The target is the variant SH3 domain-containing protein from bacteria.

Target sequence: MYYKVAEAHESNYPNPITIKKGTKVKVGDKYNGPENWEKWRYCYTLDNRTEGWVPEQLLVIENEYGIILEDYTAKELNVEKNEIVKGIKELNGWLWCVKLIDNDEGWLPKEKLRS

Starting nanobody, numbered sequentially along the chain: QLQLVESGGGLVQAGGSLRLSCTASGFSPFMGWFRQGPGKEREFVASIMAYTGITYYADSVKGRFTISRDNAKNTLYLQMNSLKSEDTAVYYCAAEVFPRGLSVDYYDYWGKGTRVTVSS

Backbone model:
Amino acid sequence: MYYKVAEAHESNYPNPITIKKGTKVKVGDKYNGPENWEKWRYCYTLDNRTEGWVPEQLLVIENEYGIILEDYTAKELNVEKNEIVKGIKELNGWLWCVKLIDNDEGWLPKEKLRS
Amino acid sequence: QLQLVESGGGLVQAGGSLRLSCTASGFSPFMGWFRQGPGKEREFVASIMAYTGITYYADSVKGRFTISRDNAKNTLYLQMNSLKSEDTAVYYCAAEVFPRGLSVDYYDYWGKGTRVTVSS
């Protein structure tokens, strides 16, 4: 489904957590703020090179460790207002998108998009 | 509600050093320092990731300021060396629960600030 960017989105967050199906990760602290991020777990790789929020639906958690159920990256997409993106997959209010102009891919908050 | 409390501000002579601390009431994956000088807008100073320890610095403070954190104590630090009069500002601790960038608009929680005055 195609969307128009209603509000620009920029992330200069380097090295977003990127993990292959079946990879073991360390599960960090649970979000406990007022936002609707309760379905996210903050994870980091065992080599401490990358960290990021992972949808809880993608994890099987055993103690302080989790096994990722599918390939996942926390990479976000940089977009300007009025750009057109194709939405592929939605998790927890975020949409995995493809920019039409250059085929770059990443997550965008759905609240910044209009269909 | 995440609560942030800064400390360590004060009066220091140019060329001197000062260490700021910020105690948080809970974990946040992305924490940083901002400052607001007299008659100026709040500007980014430095930030740090919780586990990788990746840091970001404003160009004006690179090589002089060092950000660090102690996750066990939920405490953020800013070591400020080689202080200049232009570093005079109120310094704010800030936290971003979902790391998206360095803009002031991305930070969800803020402390009340601690005043740093650099005299010549």

All structures, and all verdicts on whether a mutation strengthens, weakens or preserves binding, are computed rather than measured.

## Round 1

The nanobody first receives F98R+S103G. Its F98 lies among target W37, W40, W53 and W94, while S103 has no lasting contact. Predicted affinity rises, and the variant becomes the running best. R98 retains W37 and W94 and forms a salt bridge with target E76. Since G103 also lacks a partner, charge pairing is the likelier cause, though neither mutation is tested alone.

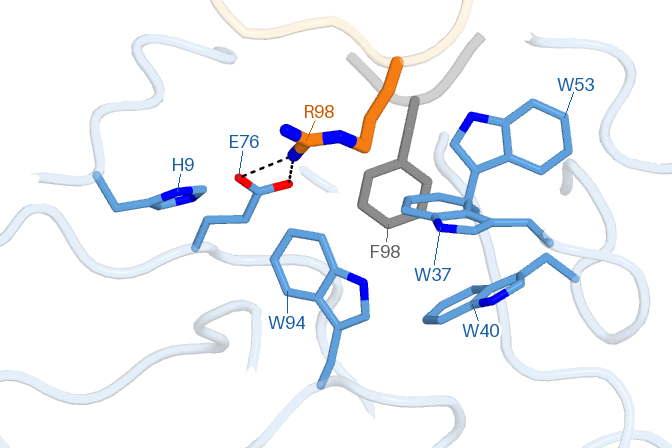
F98R, with the old side chain gray, the new one orange, and target residues including W37, E76 and W94 blue. Here and below, any dashes link polar atoms that lie close in one sampled model; the description keeps to bonds found in a majority of the models.

## Round 2

M49L+A50Y alters a methionine resting on target Y13 and E51 and an alanine whose backbone hydrogen-bonds to E51. The pair scores above the running best and is carried forward. Both positions keep their contacts, but binder F27 trades target D29 for W53, and binder F30 and Y51 reach target Y13 and G28, respectively. The benefit may therefore be indirect.

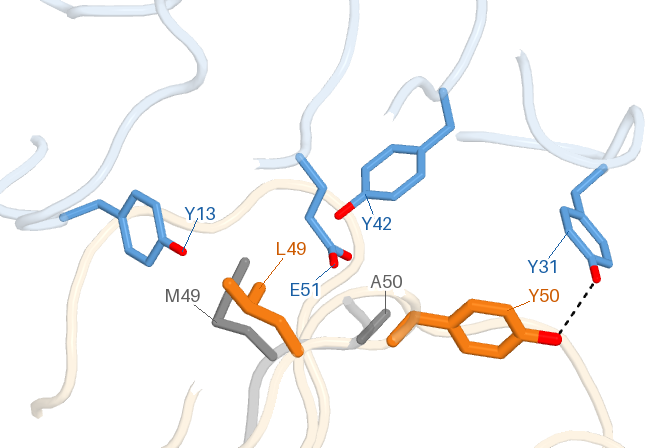
M49L+A50Y beside target Y13 and E51.

## Round 3

Y51S+Y56G removes two binder rings. Y51 contacts target G28, Y42 and Y44 and hydrogen-bonds to D29 and E51, while Y56 meets target Y13 and P14. Predicted affinity falls sharply. The model cannot place the variant reliably, plausibly because such small residues cannot replace the aromatic surface.

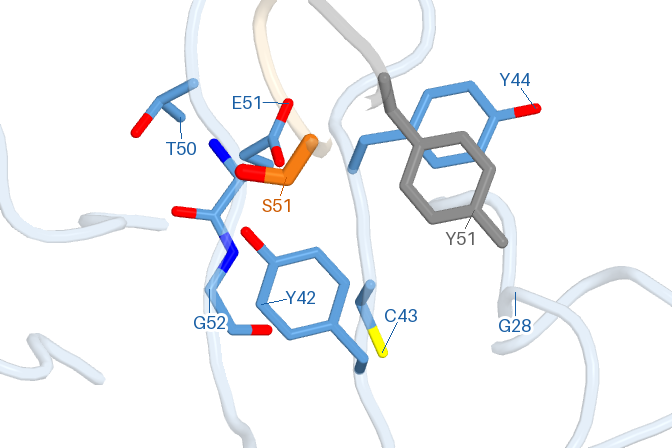
Y51S laid onto the earlier pose, near target Y42, Y44 and E51.

## Round 4

In L49G+T52V+I54T, the leucine touches target Y13 and E51, the threonine lies along N48 to E51 and hydrogen-bonds to E51, and the isoleucine grazes N15 and R49. The variant scores far below the running best and has no dependable placement. Valine's lack of a hydroxyl and glycine's lack of a side chain may both contribute.

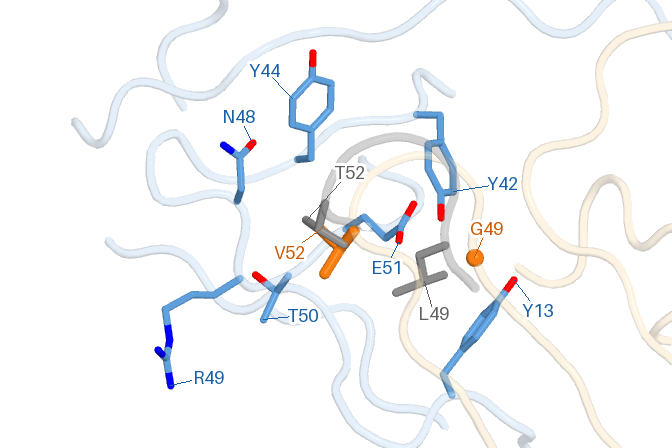
L49G+T52V with target Y13, T50 and E51.

## Round 5

Y51R+R98P+R100P replaces the tyrosine against target Y42 and Y44, the arginine paired with E76, and an arginine whose backbone bonds to target S11, N12 and Y13. By the model, binding becomes much less likely. No trustworthy complex emerges. Proline has no backbone NH and restricts loop shape, so it may disrupt those bonds.

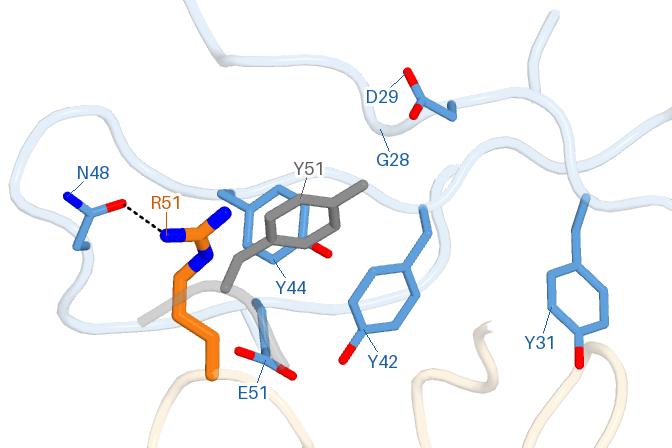
Y51R near target Y42, Y44 and E51.

## Round 6

Y50A+R98P changes the residues that bond to target E51 and E76, respectively. It is predicted to destabilize the complex greatly. The nanobody shifts, and P98 meets target W37 and W53 with no salt bridge. Binder F27 leaves target Y42 and W53, and binder V97 loses its backbone bond to W53, suggesting widespread disruption.

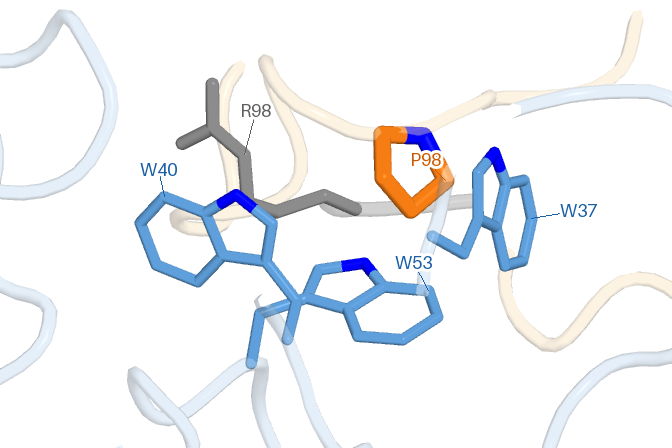
R98P by target W37, W40 and W53, with the old binder laid onto the new pose.

## Round 7

G53L+G101A enlarges two binder glycines, the first brushing target E51 and the second N12 and Y13. Predicted affinity is far lower. In a shifted pose, A101 reaches target W94, but the E76 salt bridge and the backbone bond to W53 disappear. Either glycine may provide room or flexibility that the loops need.

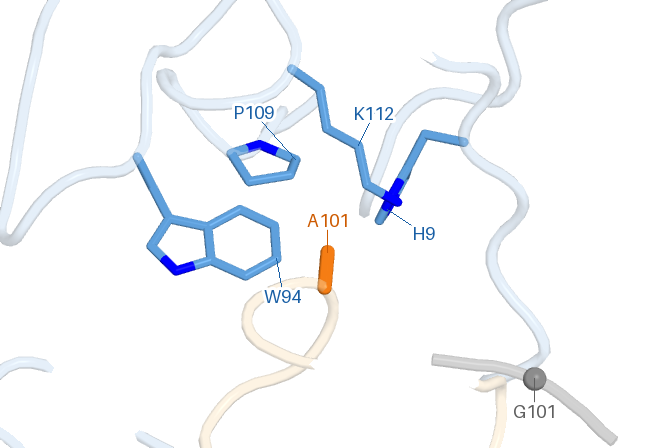
G101A near target H9 and W94, with the old binder superposed on the new pose.

## Round 8

L49M+Y50A+I54T restores two starting residues at positions facing target Y13 and E51, and replaces the isoleucine skimming N15 and R49. Predicted affinity falls steeply. Positions 49 and 50 hold their contacts, but T54 has no steady partner and binder F27 moves from target W53 back to D29. This fits an indirect role for L49 and Y50, although I54T may also contribute.

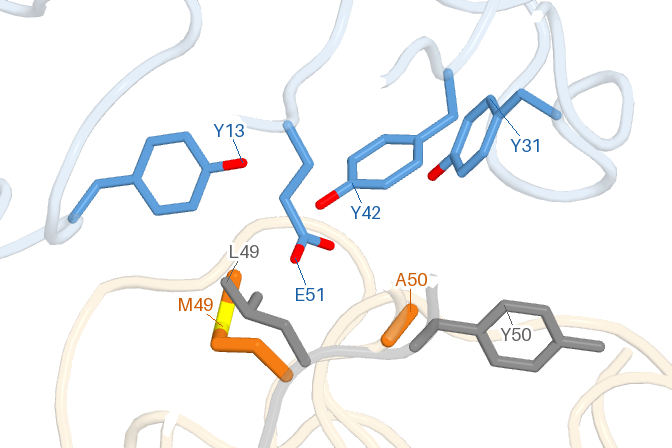
L49M+Y50A alongside target Y13 and E51.

## Round 9

E96Q+V97I+R98W is made on the round 2 design. Binder E96 has no stable partner, V97 touches target P34 and W53, and R98 engages W37, W94 and E76. Predicted affinity is higher, making this the running best. Q96 remains unengaged, while I97 meets target Y31 and W37 and keeps the backbone bond to W53. W98 nestles among target W37, W40, W53 and W94 and hydrogen-bonds to E76. Its indole probably combines phenylalanine's packing with a polar link like arginine's, though its share is not isolated.

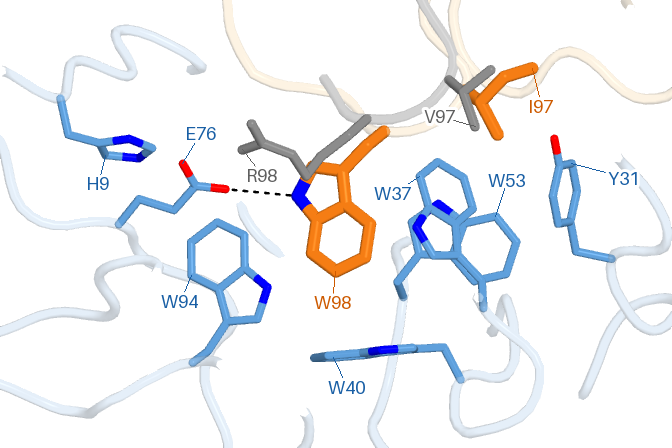
V97I+R98W among target Y31, W37, W40, W53, E76 and W94.

## Round 10

P29L+Y51K+I97W alters a proline on target Y42, the tyrosine on Y42, Y44 and E51, and the isoleucine on Y31 and W37. The result scores far below the running best. Its placement is uncertain, so lost aromatic packing at 51 and crowding at 97 are only conjectures.

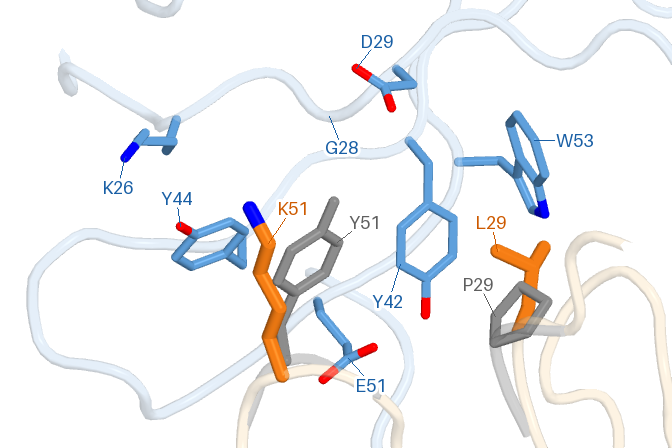
P29L+Y51K laid onto the earlier pose, beside target Y42 and Y44.

## Round 11

L49H+G101E replaces the leucine against target Y13 and E51 and the glycine lightly touching N12 and Y13. The model finds this variant far less likely to bind and gives no reliable arrangement. Larger, polar side chains may fit poorly at either site.

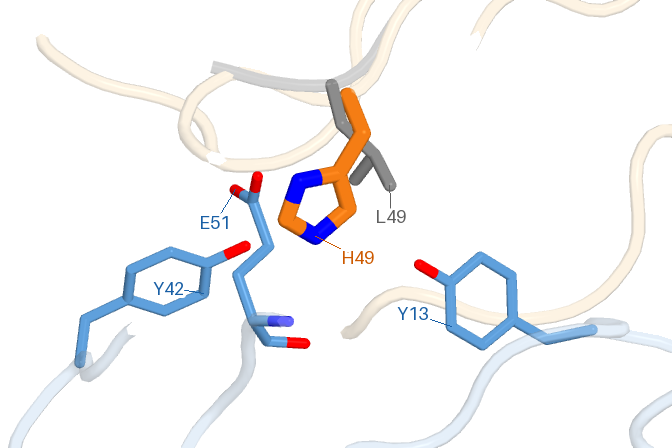
L49H overlaid on the earlier pose, near target Y13, Y42 and E51.

## Round 12

L49N+W98P changes the same leucine, along with the residue contacting the target's tryptophan cluster and E76. Predicted affinity drops a long way. No convincing pose is found, perhaps because both replacements surrender hydrophobic surface.

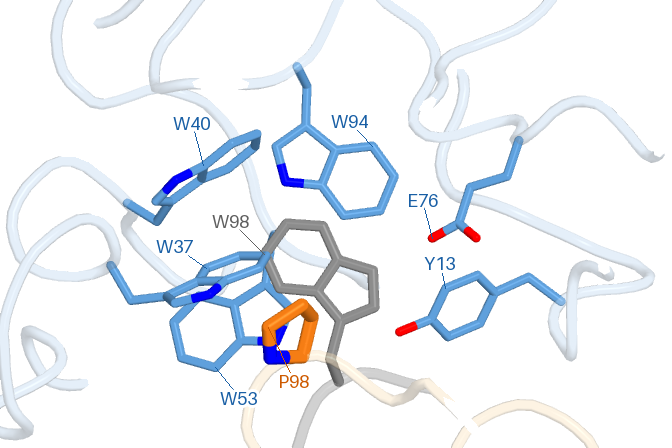
W98P with target W37, W40, W53, E76 and W94.

## Round 13

Y50G+Y109I exchanges two binder tyrosines, Y50 bonded through its backbone to target E51 and Y109 hydrogen-bonded to target E35. The pair is predicted to destabilize the complex severely. Both bonds vanish, and binder F27 again leaves target W53. Glycine may loosen the loop, and isoleucine has no hydroxyl to offer E35.

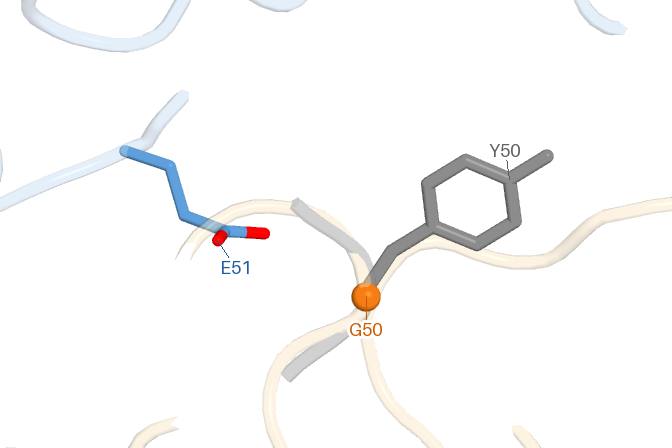
Y50G next to target E51.

## Round 14

W98M+L102T replaces the indole in the target's tryptophan cluster and a leucine that touches target P14 and bonds through its backbone to N12. Predicted affinity is much lower. M98 retains only target W53 and W94, and T102 makes no lasting contact. Either loss could account for the decline.

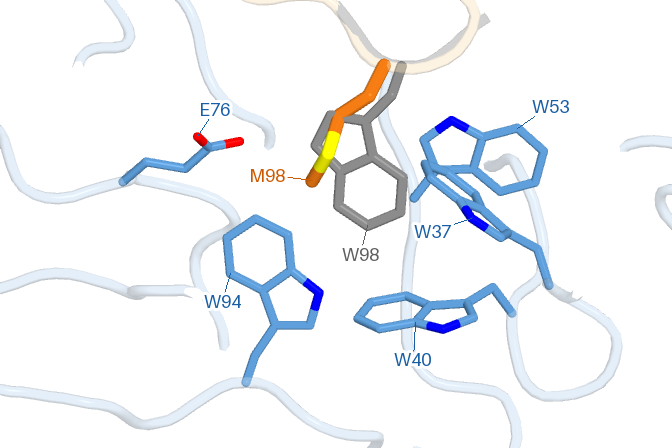
W98M amid target W37, W40, W53, E76 and W94.

## Round 15

Y51F+I97F puts phenylalanine in place of the tyrosine against target Y42, Y44 and E51 and the isoleucine against Y31 and W37. The variant scores far below the running best. Most contacts survive, although F51 loses its packing against E51 and binder P29 gains target W53. These small differences do not explain so large a fall.

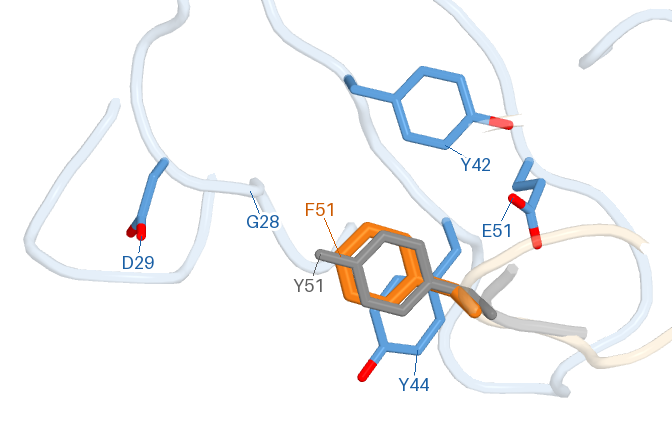
Y51F beside target Y42, Y44 and E51.

## Round 16

Y50A+I97V+W98F returns starting residues to positions that contact target E51, Y31 and the tryptophan cluster. Predicted affinity falls, and the running best stands. V97 loses target W37, while F98 touches Y31, W37 and W53 but gives up W40, W94 and E76. Binder F27 leaves target W53, as in every variant that replaces Y50, suggesting that this tyrosine helps position a neighbouring loop.

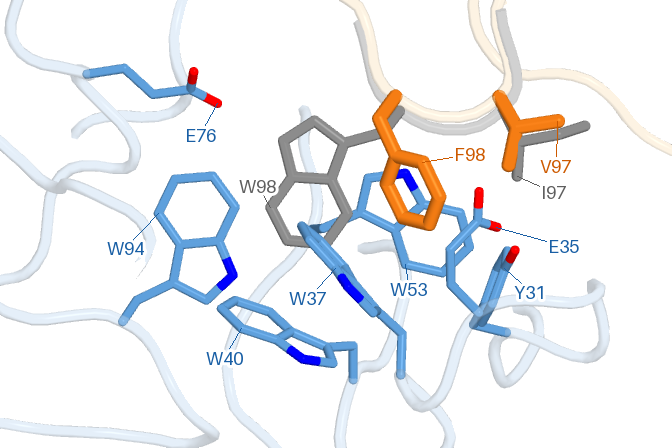
I97V+W98F near target Y31, W37, W53 and E76.

## The resulting design

The overall best is the round 9 design, which carries M49L+A50Y+E96Q+V97I+F98W+S103G. Its predicted affinity is far higher than that of the starting nanobody, and its interface is modelled with confidence.

Final sequence: QLQLVESGGGLVQAGGSLRLSCTASGFSPFMGWFRQGPGKEREFVASILYYTGITYYADSVKGRFTISRDNAKNTLYLQMNSLKSEDTAVYYCAAQIWPRGLGVDYYDYWGKGTRVTVSS

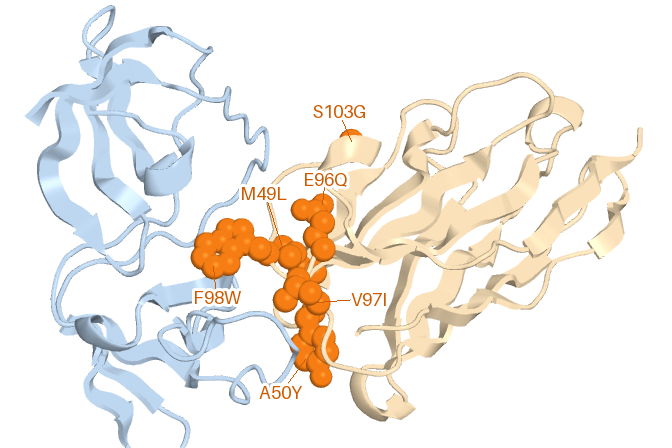
The final complex, with the target pale blue, the binder pale orange, and side chains that differ from the start as orange spheres.

Because every round combines mutations, preferences at single positions remain inferences. At the target's tryptophan cluster, the predictions favor a large side chain at binder position 98 that can also donate a hydrogen bond to target E76. Tryptophan appears to suit it best, beside a branched aliphatic residue at 97 whose backbone bonds to target W53.

Around target E51, they favor binder L49, Y50, Y51 and T52. Leucine covers target Y13, Y50 seems to support nearby packing, Y51 lies against target Y42 and Y44, and threonine offers E51 a hydroxyl. The backbones of binder R100 and L102 add bonds along target S11 to Y13, and binder Y109 bonds to target E35.

The predictions disfavor variants with proline or methionine at binder position 98, aromatic residues at 97, glycine or polar residues at 49, or side chains added at both 53 and 101. They also argue against shrinking Y50 or replacing Y51, even with phenylalanine.